Target sequence, bacterial large ribosomal subunit protein uL10: MPLNLEQKQAVVAEVAEVAANAFSVVAAEYRGLTVVEMTELRQQARESGVYLRVVKNTLVRKAVENTDFECIQDALLGPLIVAFSMEDPGCAARLVKTFSKDHAKLETKFVSVSGQLLEASELERLSKLPTKDQAISMLMSVMKAPVEKFVRTLAEPHAKLVRTVDAVRVQKQAA

Starting design, a 76-residue minibinder: SILRMLQEFKRNAENPQQEMFIEILLFLRKEPDFLEILKRFKRIAERWVREYRDKEAIKAFKYYVRIFEELIRELQ

Predicted starting complex, target first:
């Protein structure tokens, strides 16, 4: 059943508020997923701090105006599900990556962070960003390193963290 | 600004552990509760300065306390 003008405006307002507060977005093709699979995906999204929604592209384009995600407007092609990361920069990417491993019909089309439109190949990099809790744990670990033997373990996450954070920061400055 | 201070601290880092410490703070700087995180971890580092006896560890913990104090001062 088509939405009337008032309902469309409400959807745009809801998605716009989400887009204004989100760290990143993942857009994926979802055709071929069963109702059971979609229900599982929605449940996992709620558990992971991801705002997940099937929305007509024209409404999404309107909603992301004047947000960090304005760059995605021209990439919104075909039927898409959008997943906004609300708790940390990587949660939508982790959700979609993990779910896609067992459900091939969920196919990532693009991702966006810090005002930059990125290709689907960047999903892996976004999925490996630490959560806030992981970053706090990393802070504790690095502070304890002078009295412990875990220095090599910290170095590996550090190298990945630095490259990803720098990329996000540079894109914000360019925008 | 916090970003400029953290970049200067990173440039002056004496070892990889200090560099990684600063990088994690750079990551966390955008959290709404960043100031509370700084205060919490300052208290932890201060406790470790009192509890540990190894001079190298105490030196490192005092470095962390100093960085936290400078950032907290800027944010208040």
């Amino acid at each position: 059943m088509p939405l009337n003008l008032e309902q469309k405006q409400a959807v745009v307002a809801e998605v716009a508020e989400v887009a204004a507060n989100a760290f990143s977005v993942v857009a994926a093709e979802y055709r071929g997923l069963t109702v059971v699979e979609m229900t599982e995906l929605r449940q996992q999204a709620r558990e992971s701090g991801v705002y997940l929604r099937v929305v007509k592209n024209t409404l999404v384009r309107k909603a992301v105006e004047n947000t960090d995600f304005e760059c995605i407007q021209d990439a919104l092609l075909g039927p898409l599900i959008v997943a906004f990361s609300m708790e940390d920069p990587g949660c939508a990417a982790r959700l979609v990556k993990t779910f896609s491993k067992d459900h091939a019909k969920l196919e990532t089309k693009f991702v966006s962070v810090s005002g930059q439109l990125l290709e689907a190949s960047e999903l892996e990099r976004l999925s490996k960003l630490p959560t806030k809790d992981q970053a706090i744990s990393m802070l504790m670990s690095v502070m304890k390193a002078p009295v412990e033997k875990f220095v090599r373990t910290l170095a590996e996450p550090h190298a990945k963290l630095v490259r990803t954070v720098d990329a996000v920061r540079v894109q914000k400055q360019a925008a | 600004s916090i970003l400029r201070m953290l970049q200067e601290f990173k440039r002056n880092a004496e070892n990889p552990q200090q560099e990684m410490f600063i990088e994690i703070l750079l990551f966390l700087r955008k959290e709404p509760d960043f100031l509370e995180i700084l205060k919490r971890f300052k208290r932890i580092a201060e406790r470790w300065v009192r509890e540990y006896r190894d001079k190298e560890a105490i030196k490192a913990f005092k470095y962390y306390v100093r960085i936290f104090e400078e950032l907290i001062r800027e944010l208040q």

The site centres on a largely hydrophobic helical stretch of the target that includes A135, I136, M138, L139, M140, V142 and M143. The starting binder covers it with helices 2, 3 and 4, and binder D33 forms a salt bridge with target K132. All structures and binding effects described here, however plausible, are computed predictions rather than measurements.

## Variant 1: P16E and E23Y

In binder helix 2, P16 has no persistent partner and E23 rests against target V162. Replacing both is predicted to be neutral, so the starting design is retained. The new E16 forms a salt bridge with target R163, and Y23 meets target V162, R163 and D166. The added contacts bring no evident net benefit.

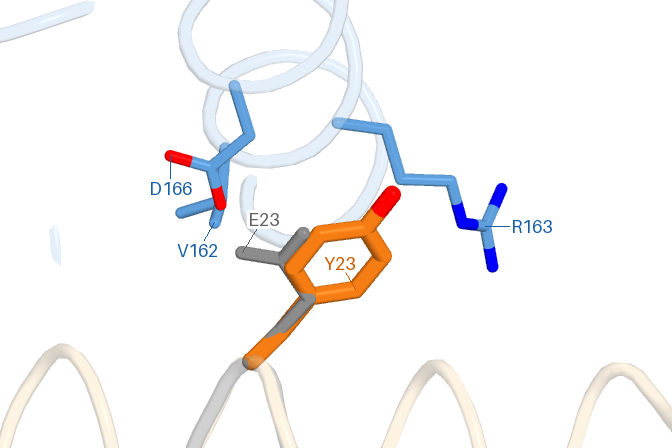
E23Y near target V162, R163 and D166, with the old side chain gray, the new one orange and target residues blue. Only one of the repeated predictions is pictured each time, with dashes for its possible hydrogen bonds; the text follows the consensus of the predictions, so the two can differ.

## Variant 2: F27T

Binder F27, in helix 2, lies against target P130 and A135. With threonine here, computed binding goes up, and F27T is carried forward. T27 only grazes target F23, P89 and A135, so its own contacts do not explain the gain. Removing the bulky ring may let the binder settle differently on the target.

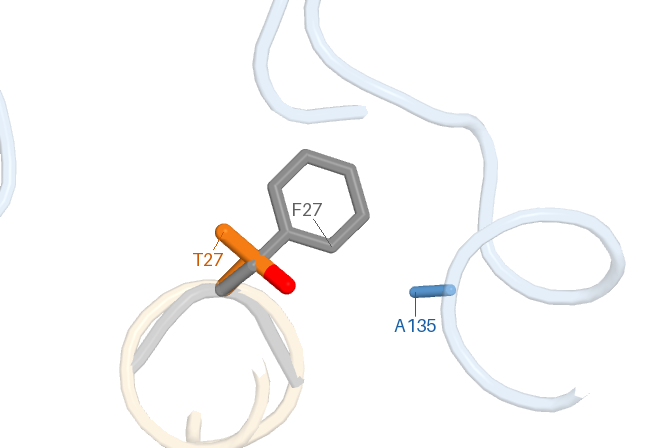
F27T beside target A135.

## Variant 3: E23Y

In the best design so far, binder E23 just brushes target T164. Tyrosine, now introduced alone, is predicted to be deleterious. Y23 contacts target L129, and binder D54 gains a contact with target F150. These additions leave the decline unexplained, but neither variant containing Y23 has benefited from its extra packing.

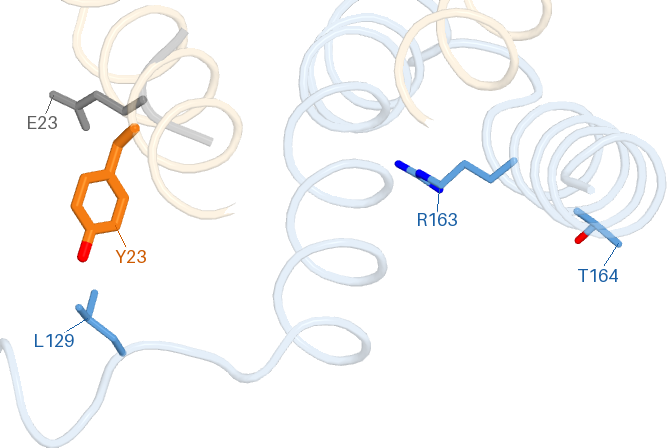
E23Y with target L129, R163 and T164.

## Variant 4: L26F and E31R

Binder L26 in helix 2 touches target S114, while E31 in the following loop touches target F23 and K132. Computed binding goes down sharply with the two replacements. The binder shifts, placing F26 against target F23, P89 and V113, and R31 against target I136. Binder R29 loses its salt bridge to target D68, and binder K30 its hydrogen bond to the target A20 backbone. Either the larger ring or the charge reversal near target K132 could be responsible.

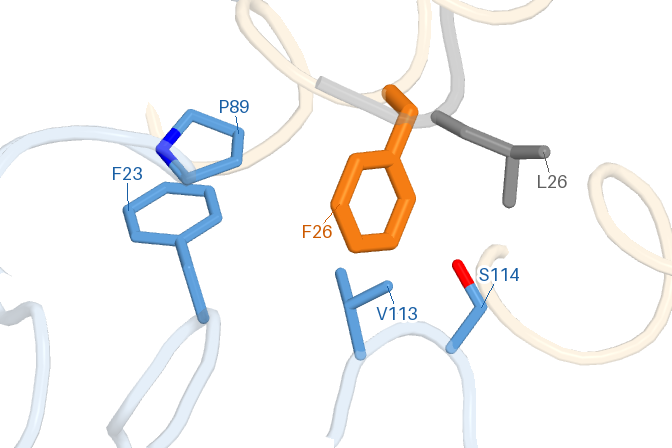
L26F with target F23, P89, V113 and S114.

## Variant 5: M20I

Binder M20, in helix 2, contacts target V142 and T164. The replacement is predicted to be neutral and is not kept. Isoleucine retains only the contact with target V142, suggesting that a shorter hydrophobic side chain suffices here.

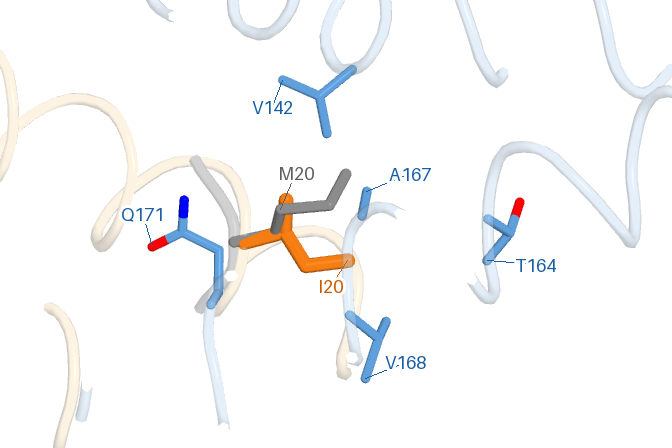
M20I with target V142, T164, A167, V168 and Q171.

## Variant 6: M20I and K30R

M20I returns alongside a loop replacement. Binder K30 hydrogen-bonds to the backbone of target A20 and A22, lies on target F23 and pairs with target D68. Computed binding goes down. R30 keeps all these interactions, and I20 again touches target V142. Since M20I alone is neutral, arginine or the combination is the likely cause, although the contacts do not show why.

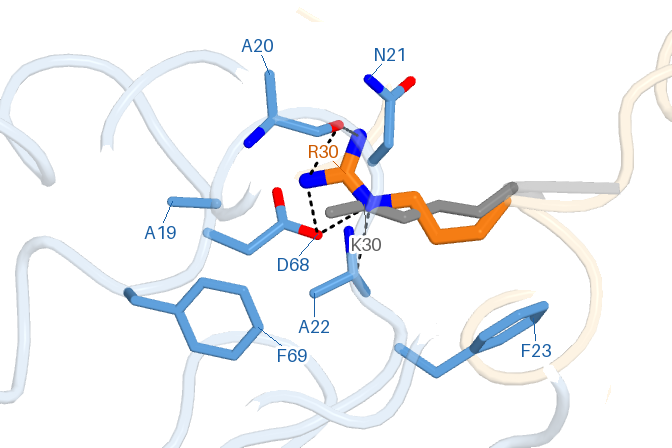
K30R with target A19 through F23, D68 and F69.

## Variant 7: L3M and E19K

Binder L3 in helix 1 sits against target D68 and S114, whereas E19 in helix 2 has no lasting target contact. The pair is predicted to be deleterious. M3 keeps target D68 but loses S114, and K19 finds no partner. The lost packing may matter, though an effect of the charge reversal cannot be excluded.

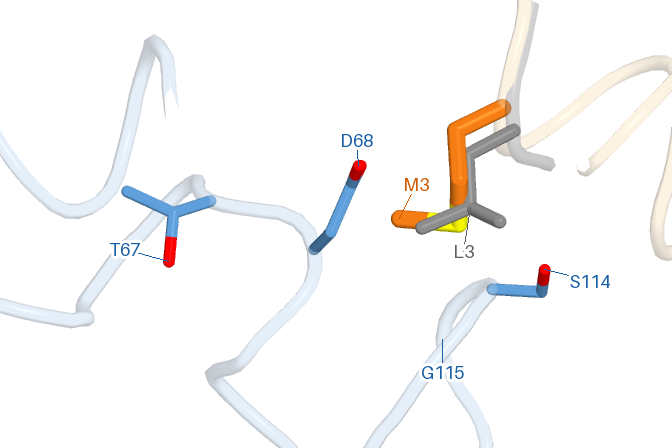
L3M with target T67, D68, S114 and G115.

## Variant 8: A45F and Y52S

Binder A45 in helix 3 lightly touches target M143, and loop residue Y52 leans on target V147. This variant is predicted to be strongly deleterious. No reliable bound arrangement emerges, so new contacts cannot be assigned. Phenylalanine may overfill a space suited to alanine, but its effect is not separated from the loss of the tyrosine.

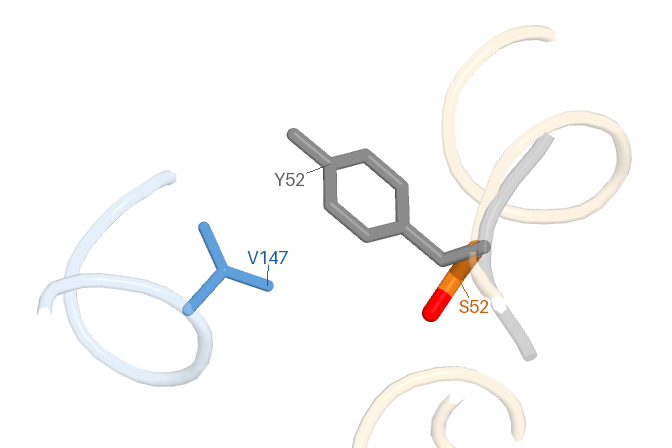
Y52S, laid onto the earlier design's pose, beside target V147.

## Variant 9: R29Y and Y64F

Binder loop residue R29 forms a salt bridge with target D68. In helix 4, binder Y64 contacts target M143 and hydrogen-bonds to the target V142 backbone. Computed binding goes up substantially, and both replacements join F27T in the best design so far.

Y29 both hydrogen-bonds to and lies against target D68, while F64 keeps target M143 without the hydroxyl. Binder T27 and F61 gain contacts with target P130 and P146, respectively. Tyrosine may offer a useful mix of packing and polarity, and phenylalanine may better suit the nonpolar patch, but neither can be credited alone.

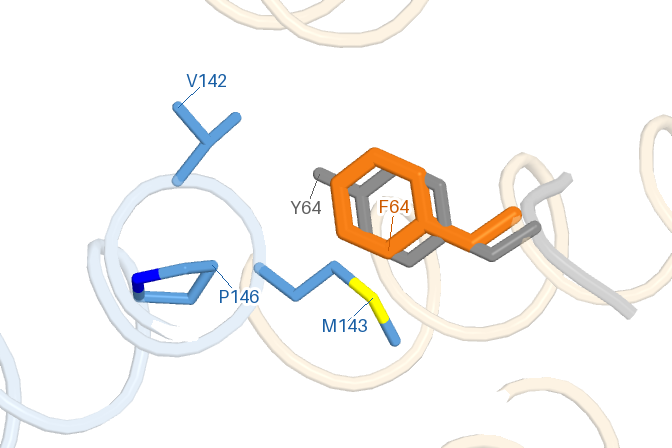
Y64F with target V142, M143 and P146.

## Variant 10: L3F

Binder L3 still contacts target D68 and S114. Phenylalanine is predicted to be strongly deleterious. F3 makes no stable target contact, and binder Q7 loses its hydrogen bond to the target S114 backbone. The ring probably fits poorly where leucine sat, loosening helix 1 from the target.

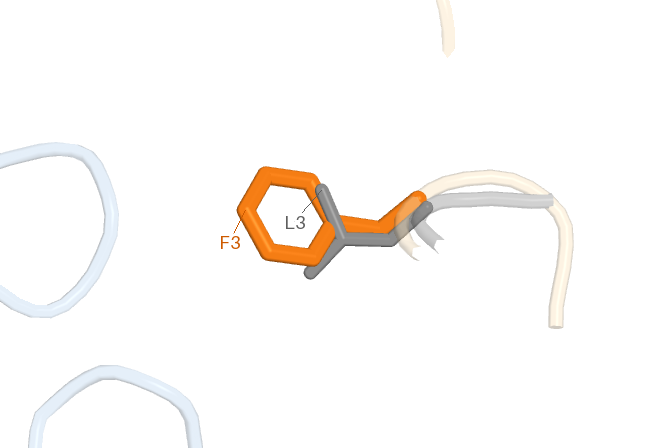
L3F, with no target residue near enough to draw.

## Variant 11: Y52D

Binder Y52 rests on target V147. With aspartate, computed binding is essentially unchanged, and the replacement is not adopted. D52 has no steady partner, and binder Q17 and F61 lose contact with target P146. This packing appears dispensable, which hints that A45F was the greater problem in variant 8.

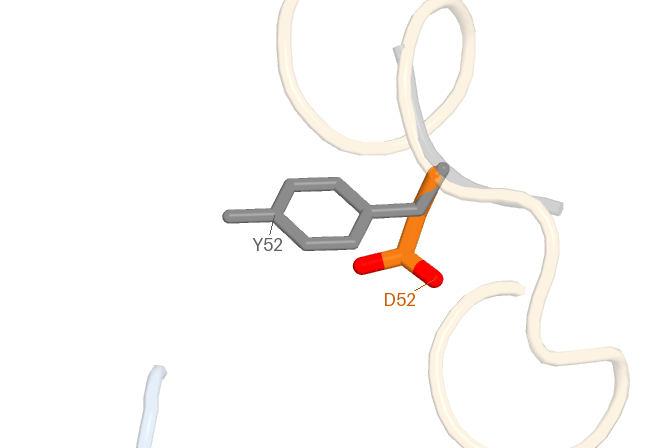
Y52D, with no target residue within drawing distance.

## Variant 12: I24Y and L26R

In helix 2, binder I24 nestles among target A135, M138, L139 and V142, while L26 skims target S114. Computed binding goes down steeply. Y24 loses target A135 but keeps the other partners, and R26 still only skims target S114. A large, polar-tipped ring may suit this hydrophobic patch poorly, although the arginine could also contribute.

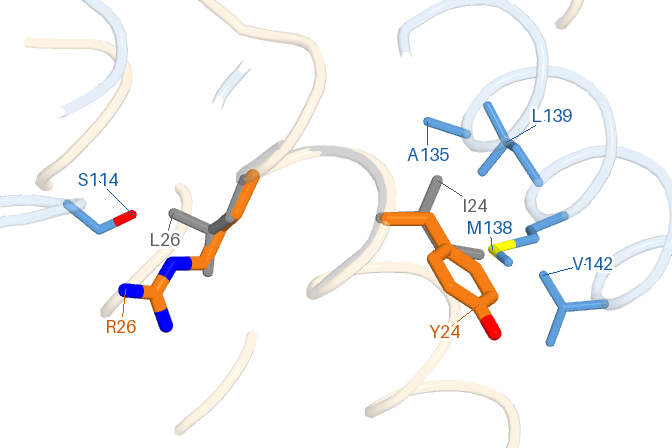
I24Y and L26R with target S114, A135, M138, L139 and V142.

## Variant 13: F21I and K30L

Binder F21 in helix 2 covers target L139, V142 and M143, and binder K30 engages target A20, A22, F23 and D68. Together the replacements are predicted to be strongly deleterious. I21 keeps the same partners, but L30 retains only target F23, and binder L3 and Q7 lose their contacts. Leucine cannot supply lysine's hydrogen bonds or salt bridge, a likely cost, though reduced bulk at binder position 21 may add to it.

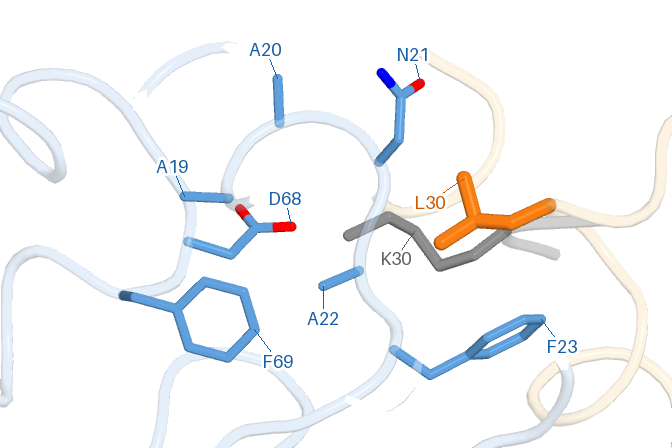
K30L with target A19 through F23, D68 and F69.

## Variant 14: L3E and F41L

Binder L3 touches target D68 and S114, and F41 in helix 3 spans target I136, L139, M140 and M143. Computed binding goes down markedly. E3 brings a negative charge close to target D68, while L41 reaches only target L139 and M140. Hydrogen bonds from binder Q7 to target S114 and from binder K30 to target A20 disappear. Charge repulsion is a plausible cause, but it is not isolated from the change in helix 3.

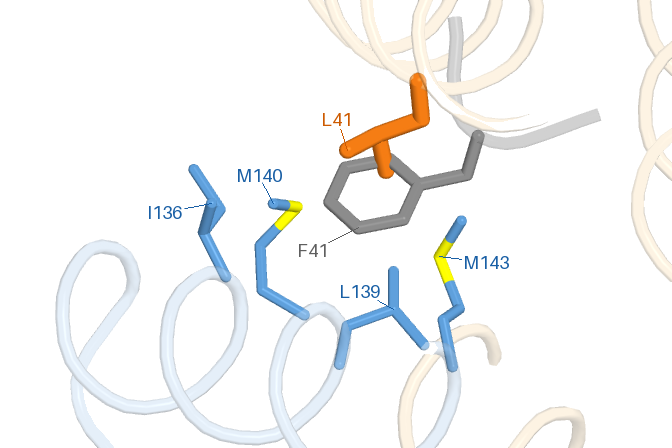
F41L with target I136, L139, M140 and M143.

## Variant 15: Q17G

Binder Q17, in helix 2, hydrogen-bonds to the target V142 backbone and touches target P146. Glycine is predicted to be neutral and is not kept. G17 scarcely reaches target V142, and binder F61 loses target P146. The glutamine's interactions seem to contribute little net binding in this design.

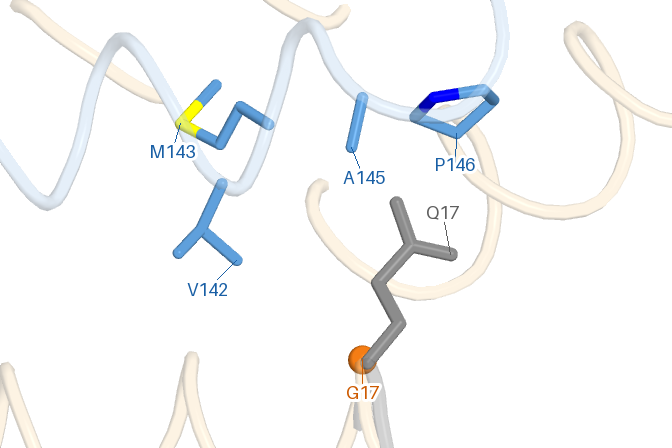
Q17G with target V142, M143, A145 and P146.

## Variant 16: Q17K

The same glutamine, next to target V142 and P146, becomes lysine. Computed binding stays about level, so Q17 remains. K17 contacts target V142, M143, V147 and F150 and hydrogen-bonds to the backbone of target M143 and A145. Binder P16 and M20 also reach target F150, while binder Y52 and F61 lose contacts. Gains and losses may cancel, or, as glycine suggests, the position may simply be tolerant.

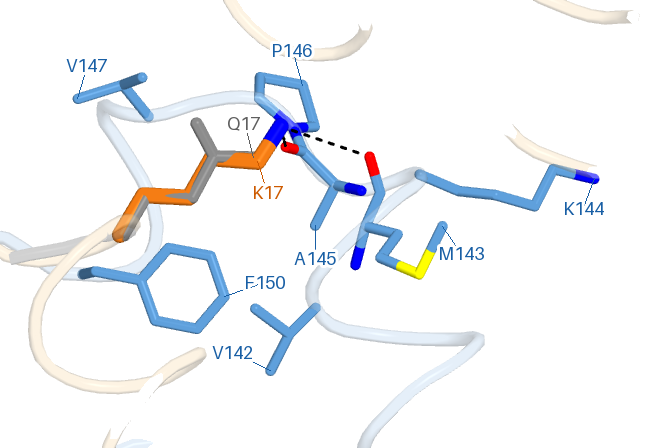
Q17K with target V142 through V147 and F150.

## Variant 17: L28Q and F41Q

Binder L28, at the end of helix 2, lies against target K132 and A135, and binder F41 covers target I136, L139, M140 and M143. The double replacement is predicted to be beneficial and is carried forward.

Q28 keeps target A135 and adds a hydrogen bond to the target P130 backbone, while Q41 touches only target L139. Binder Q17 and M20 reach target F150, and Q17 bonds to the target M143 backbone, as contacts with target P146 and V147 are lost. The new hydrogen bonds and adjusted fit may outweigh the lost hydrophobic packing, though neither replacement is tested alone. An aromatic ring at binder position 41 is apparently not essential, which points further to L3E in variant 14.

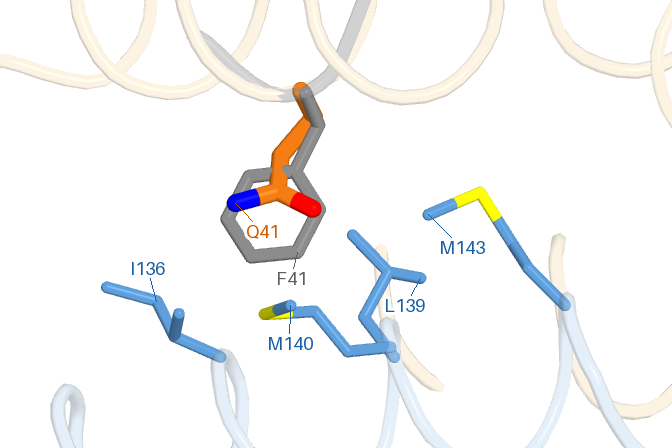
F41Q with target I136, L139, M140 and M143.

## Final design and target preferences

Variant 17 is the best design overall. It carries F27T, L28Q, R29Y, F41Q and Y64F, and its predicted binding is far better than that of the start.

Final sequence: SILRMLQEFKRNAENPQQEMFIEILLTQYKEPDFLEILKRQKRIAERWVREYRDKEAIKAFKYFVRIFEELIRELQ

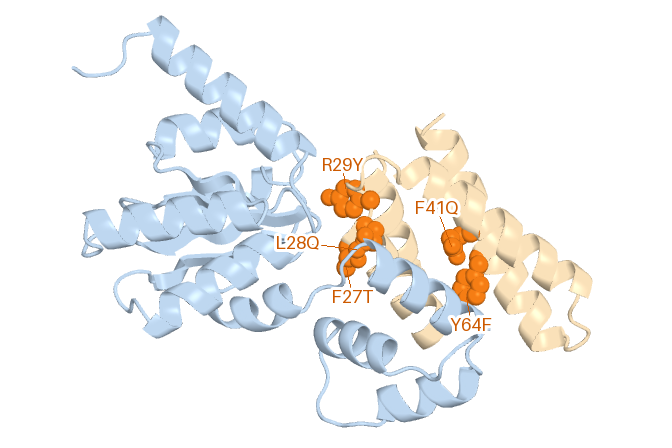
The final complex, with the target pale blue, the binder pale orange and side chains that differ from the start as orange spheres.

The predictions favor a hydrophobic centre, with binder M20, F21, I24, L25, I44, W48, F64 and F68 covering the target helix from A135 to K144. Around it, they favor polar groups with specific partners: binder Y29 and K30 at target D68, binder D33 at target K132, and binder Q7, Q28 and K30 at the target backbone. Leucine is the preferred residue of those tried at binder position 3, and the smaller threonine is preferred over phenylalanine at 27. Y29 with F64, and Q28 with Q41, are supported only as pairs.

The predictions disfavor an aromatic ring at binder position 3 and give no support to tyrosine at 23. Less certainly, because the evidence comes from paired replacements, they disfavor an acid near target D68, larger side chains at binder positions 24, 26 and 45, and replacement of binder K30. Binder positions 17, 20 and 52 tolerate the single replacements tried, and extra contacts alone do not reliably raise computed binding.